The starting design was a 91-residue helical minibinder that laid its first two helices against the archaeal large ribosomal subunit protein eL18. All structures and binding effects described here came from computational prediction, with nothing measured at the bench.

Target: MGVNEKDKREKLALEMKKAAVENDSRFWGDIAKRIRKSKDNLAEVNIGKISRFAATDDTVVVPGVVLGSGRIEEPVKVAALYFSKSARSKIEEAGGKAMTLEELMKENSKGTKVKIIG

Starting design: NSEKEEEEEELNYFSIRFSKSIKRLVKAIKSGKSDLEDIIEKLENAIEFASSIADLLKQLGKDEASKAFKDVAELLKEALEALEEAKKKSQ

Here is the predicted structure of the unmutated complex.
């Protein structure tokens, strides 16, 4: 039996909240809360906005989807729920990394010096 | 397998978001209160969703549906070009 997108997102949010409590991270607790919201309230952020907001080697979290409009020429680590194919390609071509929220939380359990867009 | 399940879940997400992006775009146009840059941004988002749906459908082997969404994305790009031209003429 397949799991629909809403159920999977809610399970992820619960797992992230548990990890945030274990790591004493208000940052990840807030992100978990944001991704549990209805789809209408999830962030939709284009790479052009990420490029204007973030500096080289910054780490950014988008609590929602990253889309591929615009340009990004500097390496930025971006974590989100979803990436359009164009967004992922452009981030990687610039030397950055498109990653899951879980992957970033494992690398940075406190969320130190992570910027939020959206 | 798990890759196909993730692509189908992503397709469902992008399909729902596309539908809502079109509704938001139509609402912004009908209200008359949104400036041209806001409408352009909403249109850019709709194009990105349509293109992503087309790519996912092709990966799933649904070529006819993929082509339909490519055609939708192209129509939206034509509208975007017209709006950008209108913005340029207002200067």
């Amino acid at each position: 039996m397949g799991v629909n997108e809403k159920d999977k997102r809610e399970k992820l949010a619960l797992e992230m909240k548990k990890a945030a409590v274990e790591n004493d991270s208000r940052f990840w607790g807030d992100i978990a809360k944001r991704i549990r919201k209805s789809k209408d309230n999830l962030a939709e952020v284009n790479i052009g906005k990420i490029s204007r907001f973030a500096a080289t080697d910054d780490t950014v979290v988008v609590p929602g989807v990253v889309l591929g409009s615009g340009r990004i020429e500097e390496p930025v680590k971006v974590a989100a729920l979803y990436f359009s194919k164009s967004a992922r390609s452009k981030i990687e071509e610039a030397g950055g990394k498109a990653m899951t929220l879980e992957e970033l939380m494992k690398e940075n359990s406190k969320g130190t010096k992570v910027k939020i867009i959206g | 397998n798990s890759e196909k399940e993730e692509e189908e879940e992503e397709l469902n997400y992008f399909s729902i978001r596309f539908s809502k992006s079109i509704k938001r775009l139509v609402k912004a146009i009908k209200s008359g209160k949104s400036d041209l840059e806001d409408i352009i941004e909403k249109l850019e988002n709709a194009i990105e969703f349509a293109s992503s749906i087309a790519d996912l459908l092709k990966q799933l082997g649904k070529d006819e549906a993929s082509k339909a969404f490519k055609d939708v994305a192209e129509l939206l790009k034509e509208a975007l070009e017209a709006l950008e031209e209108a913005k340029k003429k207002s200067q």

On binder helix 1, Tyr13 and Phe14 covered target Val65 and Tyr82, while Arg17, Lys20 and Arg24 faced the acidic target pair Asp40 and Glu44. On helix 2, Asn45, Glu48 and Phe49 gathered around target Leu67, and Asp55 rested against target Lys85. Each new design was made from, and compared with, the best so far, called the incumbent.

## Design 1: positions 17 and 45

Histidine in place of Arg17, with arginine in place of Asn45, gave a poorer predicted binder. Arg17 had formed salt bridges with target Asp40 and Glu44, and Asn45 had hydrogen-bonded to target Asn46. The variant could not be placed reliably, so its contacts were unknown and neither mutation could be singled out.

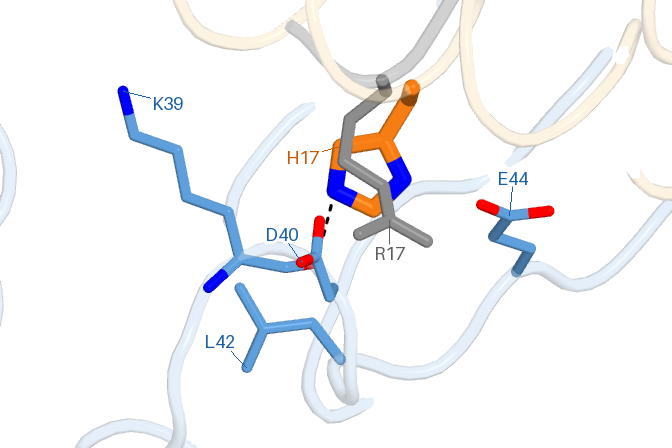
Histidine in place of Arg17, with the old side chain gray, the new one orange, and target Lys39, Asp40, Leu42 and Glu44 blue. Here and below, any dashes link polar atoms that lie close in one sampled model; the description keeps to bonds found in a majority of the models.

## Design 2: position 13

Leucine in place of Tyr13 was predicted to stabilize the complex, and this became the incumbent. The tyrosine had lain against target Glu5, Val65 and Tyr82; leucine kept Tyr82 and otherwise turned to Lys39 and Leu42. Binder Asn12 gained a hydrogen bond to target Lys39, and binder Arg17 to the target's Asp40 backbone. This largely nonpolar patch may have preferred a side chain without a hydroxyl.

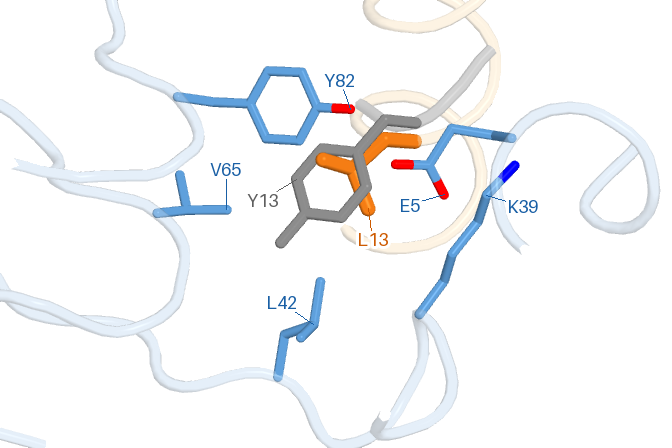
Leucine in place of Tyr13, among target Glu5, Lys39, Leu42, Val65 and Tyr82.

## Design 3: position 49

Isoleucine in place of Phe49 was predicted to be harmful and was dropped. The ring had leaned on target Glu44 and Leu67, and no dependable pose emerged without it. A shorter, branched side chain probably could not span those strand residues, despite being hydrophobic too.

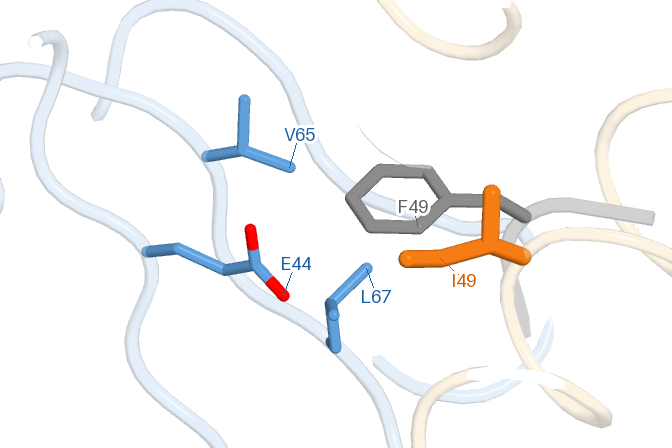
Isoleucine in place of Phe49, beside target Glu44, Val65 and Leu67.

## Design 4: position 48

Aspartate in place of Glu48 made a far better predicted binder and was carried forward. The shorter acid kept the hydrogen bonds to the target's Gly68 backbone and Ser84, gave up Ser86, and nestled against Leu67. Binder Glu41 gained a hydrogen bond to target Asn46, while binder Asn12 lost its bond to target Lys39. Removing a methylene plausibly let helix 2 sit more snugly, with less side-chain flexibility to freeze on binding.

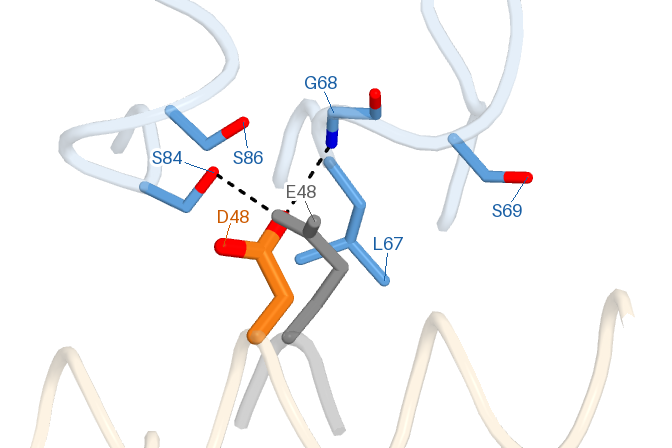
Aspartate in place of Glu48, with target Leu67, Gly68, Ser69, Ser84 and Ser86.

## Design 5: position 5

Glutamine in place of binder Glu5 was predicted to be harmless but no improvement, so the incumbent stayed. The glutamate had only grazed target Lys8 and the glutamine found no lasting partner, suggesting that this charge mattered little.

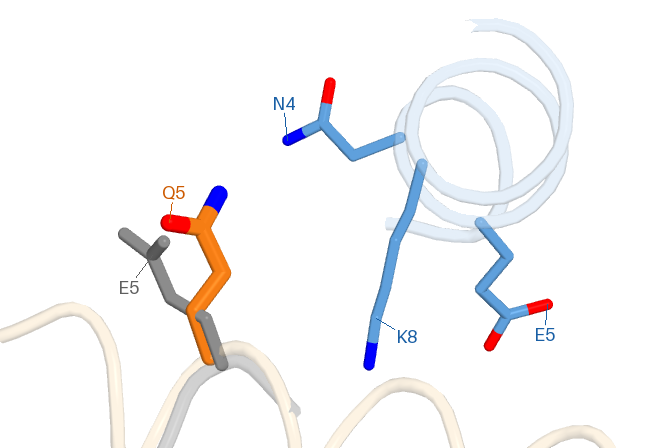
Glutamine in place of binder Glu5, near target Asn4, Glu5 and Lys8.

## Design 6: positions 5 and 12

Alanine in place of binder Glu5 and aspartate in place of Asn12 left predicted binding about level, and neither was kept. Ala5 held no stable contact. Asp12 turned a glancing contact with target Lys39 into a salt bridge, but exposed ion pairs often barely repay the cost of shedding water, which may have applied here.

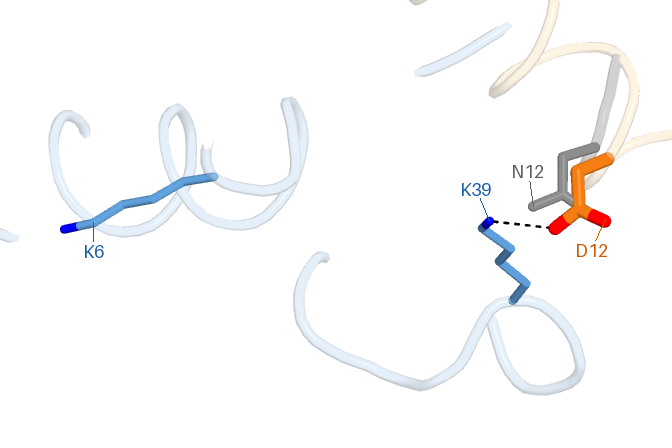
Aspartate in place of Asn12, near target Lys6 and Lys39.

## Design 7: positions 9, 13, 17 and 24

This design put alanine in place of Glu9, aspartate in place of Leu13, tyrosine in place of Arg17 and tryptophan in place of Arg24. It was a far poorer predicted binder and was discarded.

The arginines' salt bridges to target Glu44 vanished: Tyr17 lay against target Leu42 and Glu44, and Trp24 had no consistent partner. Ala9 gave up a salt bridge to target Lys39. Asp13 took over that pairing and hydrogen-bonded to target Tyr82, but brought a charge into a nonpolar patch. Any of these changes could have contributed.

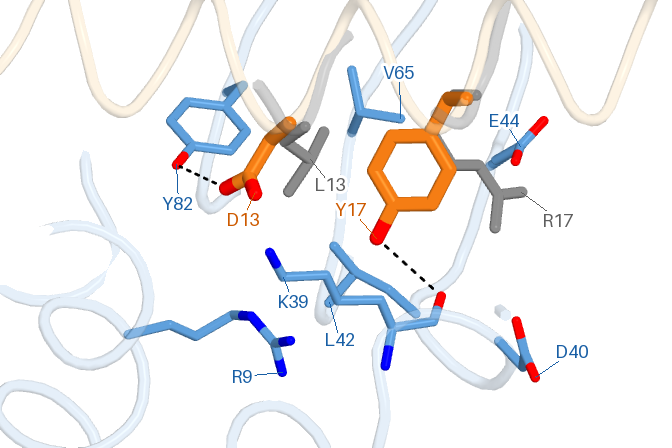
Tyrosine in place of Arg17 and aspartate in place of Leu13, with target residues including Lys39, Leu42, Glu44 and Tyr82.

## Design 8: positions 1 and 13

Methionine in place of Asn1 and phenylalanine in place of Leu13 were together predicted to be helpful, and both were kept. Phe13 retained target Lys39 and Tyr82 and added Leu42 and Val65, whereas binder Met1 merely brushed target Lys8. Binder Asn12 regained its hydrogen bond to target Lys39, and binder Arg17 lost its bond to the target's Asp40 backbone. The ring, broad like tyrosine but lacking the hydroxyl, was a plausible contributor, though it was not tested alone.

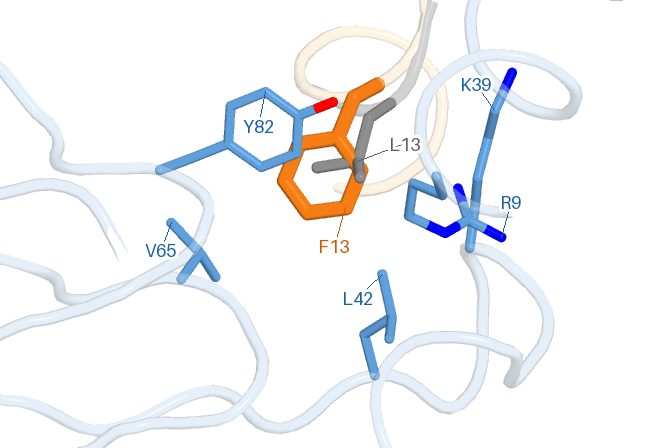
Phenylalanine in place of Leu13, among target Arg9, Lys39, Leu42, Val65 and Tyr82.

## Design 9: positions 9 and 51

Isoleucine in place of Glu9, with aspartate in place of Ser51, produced a better predicted binder and the next incumbent. Glu9 had sat against target Glu5, acid beside acid; Ile9 packed against target Asn4, Glu5 and Lys8, perhaps relieving repulsion. Position 51 had no regular target contact before or after, but neighbouring Ser52 gained a hydrogen bond to the target's Lys85 backbone, so an indirect contribution remained possible.

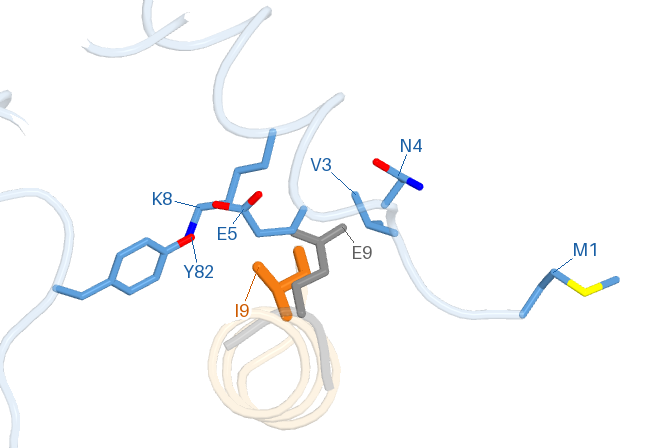
Isoleucine in place of Glu9, with target residues including Val3, Asn4, Glu5 and Lys8.

## Design 10: positions 12, 20, 41 and 52

The mutations were glutamate in place of Asn12, leucine in place of Lys20, glutamine in place of Glu41 and threonine in place of Ser52. Jointly they were predicted to stabilize the complex, and all were carried forward.

Glu12 hydrogen-bonded to the backbone of target Glu5, a residue the asparagine had only skimmed. Thr52 preserved the bond to the target's Lys85 backbone and added packing against Ser84, as its extra methyl might allow. Leu20 left target Asp40 for Lys39, and binder Arg24 took over bonding to the Asp40 backbone. Binder Phe14 also reached target Phe83. Against this, Gln41 lost the hydrogen bond to target Asn46, and binder Phe13 slipped off target Lys39 and Leu42. The gain could be credited only to the whole set.

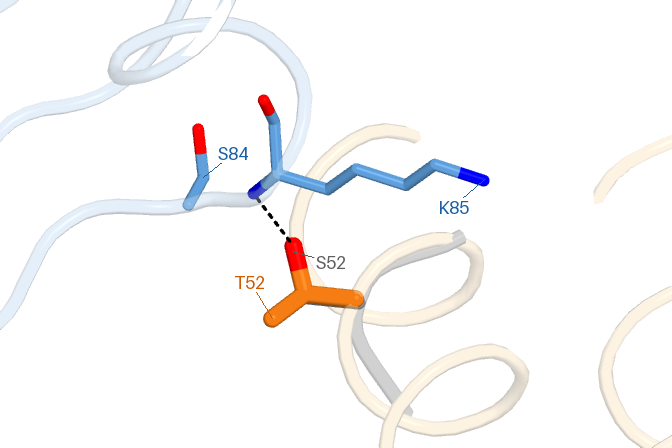
Threonine in place of Ser52, beside target Ser84 and Lys85.

## Design 11: positions 20 and 45

Proline in place of Leu20 plus histidine in place of Asn45 was predicted to be very harmful, and the incumbent stood. Leu20 had touched target Lys39, and Asn45 target Asn46 and Leu67; the variant had no trustworthy pose. Proline lacks a backbone NH and may have disrupted helix 1, although the bulkier histidine could also have fitted badly.

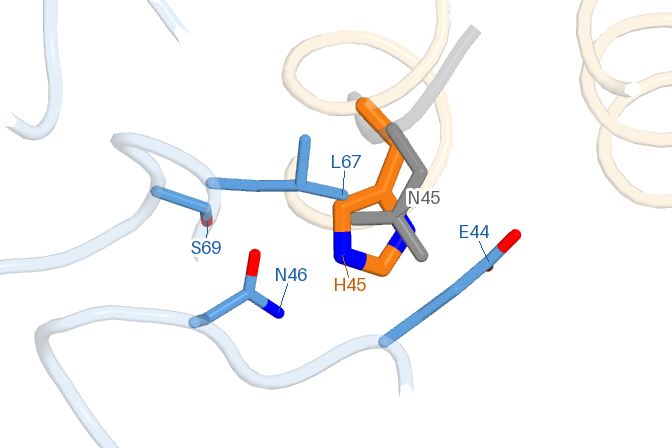
Histidine in place of Asn45, with target Glu44, Asn46, Leu67 and Ser69.

## Design 12: positions 20 and 48

Histidine in place of Leu20 and tyrosine in place of Asp48 were predicted to destabilize the complex severely and were rejected. His20 exchanged packing against target Lys39 for a hydrogen bond to Asp40. Tyr48 spread over target Leu67, Gly68, Ser69 and Ser86, keeping the Gly68 backbone bond but losing the bond to Ser84. Taken with design 4, this suggested that these loops suited a compact acid, though His20 may have shared the blame.

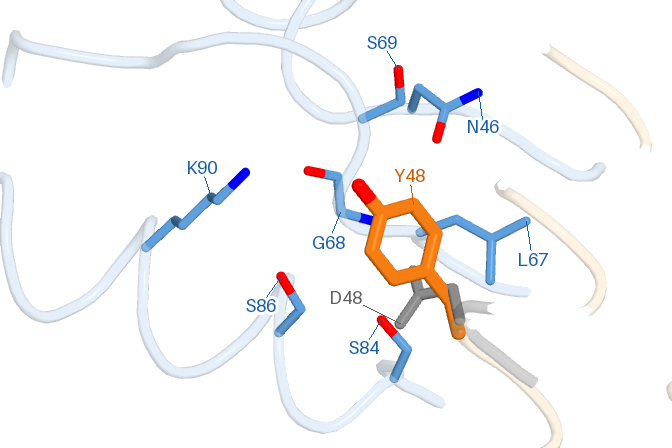
Tyrosine in place of Asp48, with target residues including Leu67, Gly68, Ser69, Ser84 and Ser86.

## Design 13: position 73

Lysine in place of Ala73 was predicted to be neutral and was not adopted. The position lay on helix 3, where neither side chain engaged the target in any sustained way.

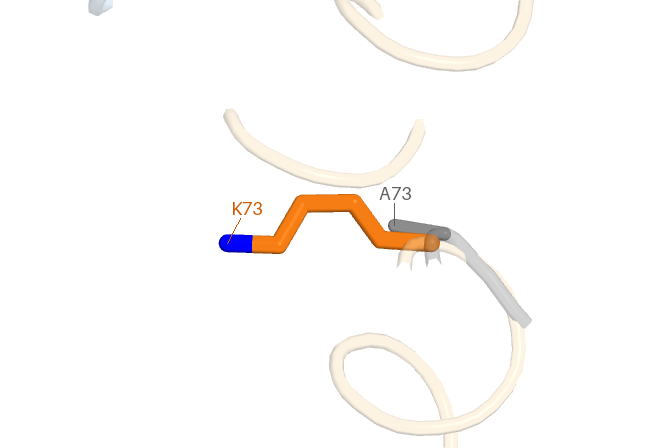
Lysine in place of Ala73, with no target residue near enough to draw.

## Design 14: positions 16 and 17

Glycine in place of Ile16 and leucine in place of Arg17 were predicted to be harmless, without displacing the incumbent. Gly16 surrendered most of the contact with target Lys39. Leu17 lost arginine's bond to the Lys39 backbone and its salt bridge with target Glu44, but settled against target Lys39 and Val65, while binder Phe13 regained target Lys39 and Leu42. Nonpolar packing apparently made up for the lost polar bonds.

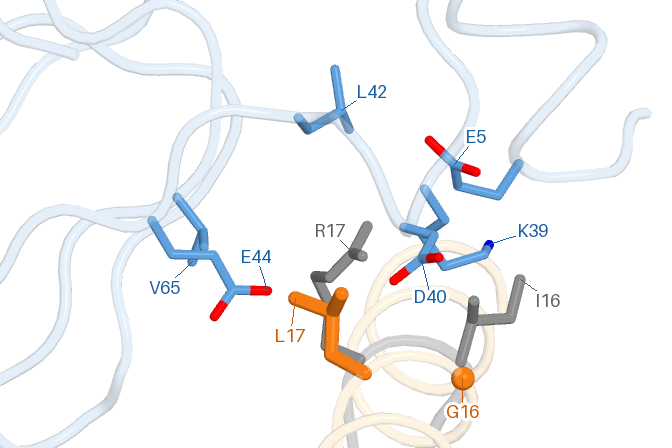
Leucine in place of Arg17 and glycine in place of Ile16, with target residues including Lys39, Leu42, Glu44 and Val65.

## Design 15: positions 10, 13, 14 and 41

Valine in place of Glu10, isoleucine in place of Phe13, tryptophan in place of Phe14 and aspartate in place of Gln41 gave a much poorer predicted binder, which was dropped. Val10 still met target Tyr82, and Asp41 stayed peripheral. Ile13 traded target Val65 for Lys39, while Trp14 extended to target Leu67. Further along, binder Leu20 and Arg24 lost their respective contacts with target Lys39 and Asp40, hinting that the reshaped hydrophobic pair had shifted helix 1.

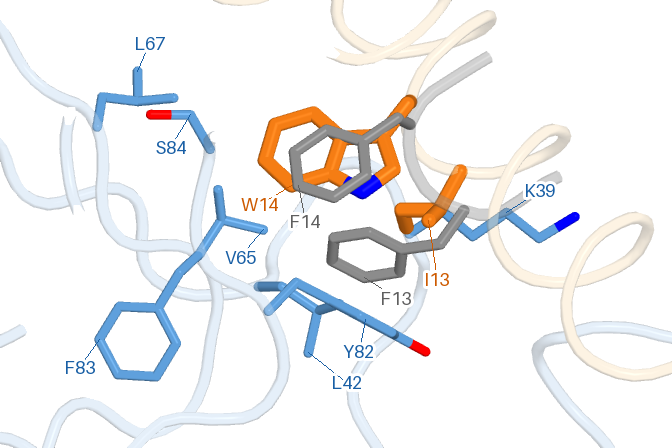
Tryptophan in place of Phe14 and isoleucine in place of Phe13, with target residues including Val65, Leu67, Tyr82 and Phe83.

## Design 16: positions 17, 24, 44 and 49

This binder carried lysine in place of Arg17, asparagine in place of Arg24, arginine in place of its own Glu44 and aspartate in place of Phe49. The set was predicted to be highly harmful and was not kept.

The original arginines had paired with target Glu44, binder Glu44 had hydrogen-bonded to target Ser69, and Phe49 had covered target Glu44 and Leu67. An aspartate facing that acidic and nonpolar surface was a reasonable suspect, but there was no reliable pose to check.

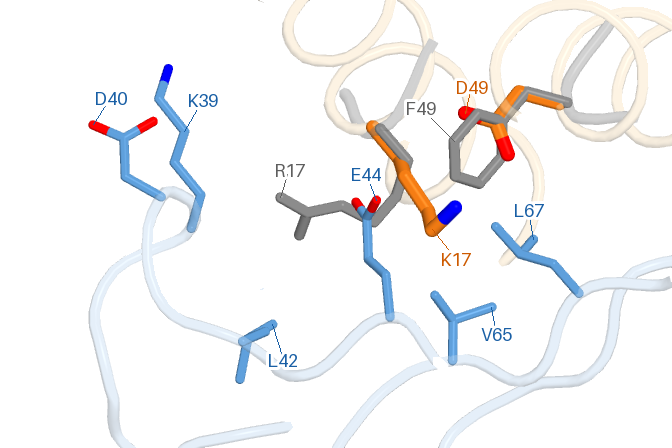
Lysine in place of Arg17 and aspartate in place of Phe49, overlaid on the incumbent's pose near target residues including Lys39, Asp40, Glu44 and Leu67.

## Design 17: positions 14 and 55

With tyrosine in place of Phe14 and asparagine in place of Asp55, the design was a far poorer predicted binder and was set aside. Tyr14 stayed on target Val65 and Tyr82 but replaced packing against Phe83 and Ser84 with hydrogen bonds to their backbone. Asn55 still touched target Lys85, without the salt bridge. The cost could have come from burying a hydroxyl, removing the charge, or both.

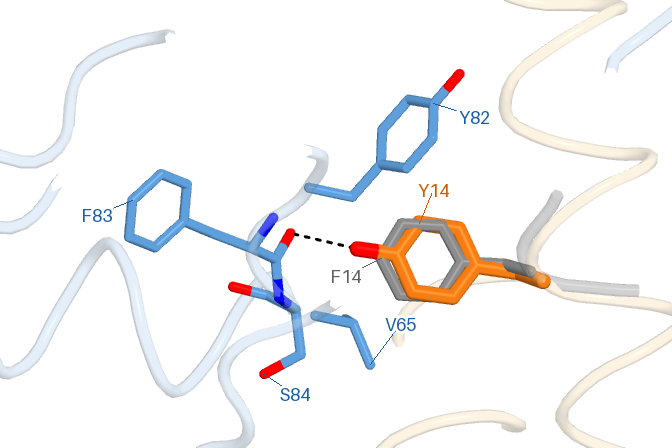
Tyrosine in place of Phe14, among target Val65, Tyr82, Phe83 and Ser84.

## Design 18: positions 10 and 20

Threonine in place of Glu10 and tyrosine in place of Leu20 yielded a comparable predicted binder, so the incumbent remained. Thr10 kept the contact with target Tyr82, and Tyr20 rested on target Asp40 instead of Lys39. Both positions seemed to tolerate changes in size and polarity.

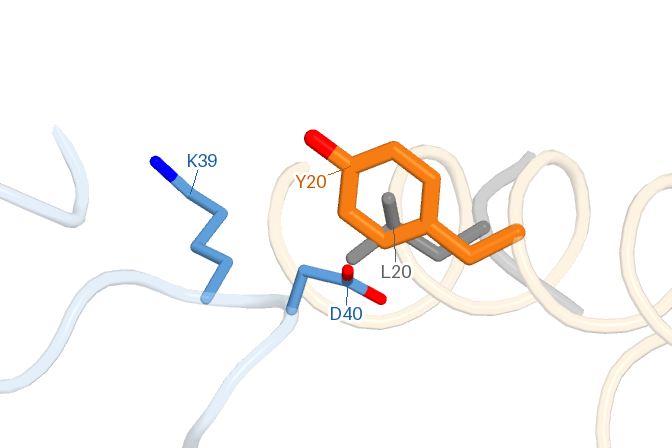
Tyrosine in place of Leu20, beside target Lys39 and Asp40.

## Design 19: position 10

Asparagine in place of Glu10 was predicted to be harmless, but offered no gain and was not retained. It too lay against target Tyr82. Binder Glu12 gained a salt bridge with target Lys39 while binder Arg24 lost its bonds to target Asp40 and Glu44, changes that may have offset each other.

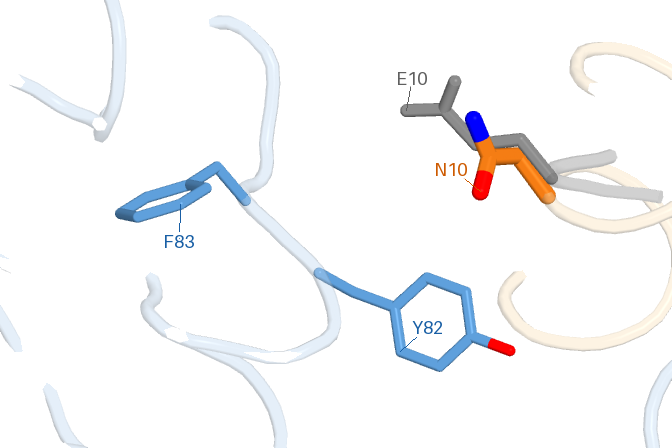
Asparagine in place of Glu10, beside target Tyr82 and Phe83.

## The final design and the target's preferences

Design 10 was the best overall, a far better predicted binder than the start, with a confidently modelled interface. It differed from the start by Met1, Ile9, Glu12, Phe13, Leu20, Gln41, Asp48, Asp51 and Thr52.

Final design: MSEKEEEEIELEFFSIRFSLSIKRLVKAIKSGKSDLEDIIQKLENAIDFADTIADLLKQLGKDEASKAFKDVAELLKEALEALEEAKKKSQ

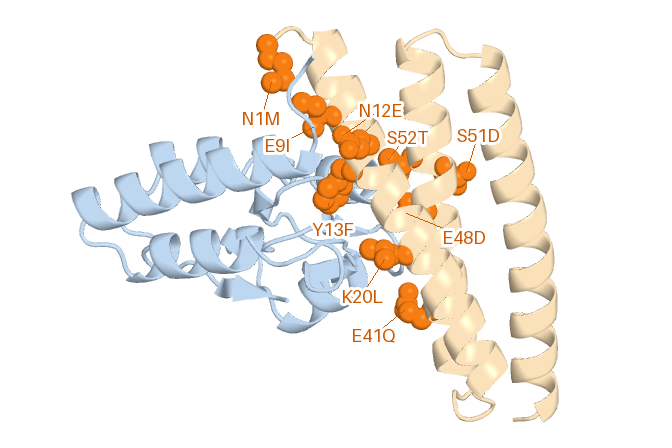
The final complex, with the target pale blue, the binder pale orange and side chains that differ from the start as orange spheres.

The predictions favored a hydrophobic centre, with binder Phe13 and Phe14 over target Val65 and Tyr82, and binder Phe49 over target Glu44 and Leu67. The clearest single preference was for a short acid at binder position 48, bonded to the target's Gly68 backbone and Ser84.

Around that centre, on evidence from combined mutations only, they favored nonpolar Ile9 by the target's N-terminal segment, Asn45 against target Asn46, and Thr52 and Asp55 at target Lys85. Binder Arg17 and Arg24 complemented target Glu44, although designs lacking either salt bridge could hold level. Binder positions 5, 10 and 73 tolerated the substitutions tried, and position 20 accepted leucine or tyrosine.

The predictions argued directly against swapping binder Phe49 for isoleucine. More tentatively, they disfavored an acid at 13 or 49, a larger or hydroxylated ring at 14, bulky side chains at 45 or 48, and proline within helix 1.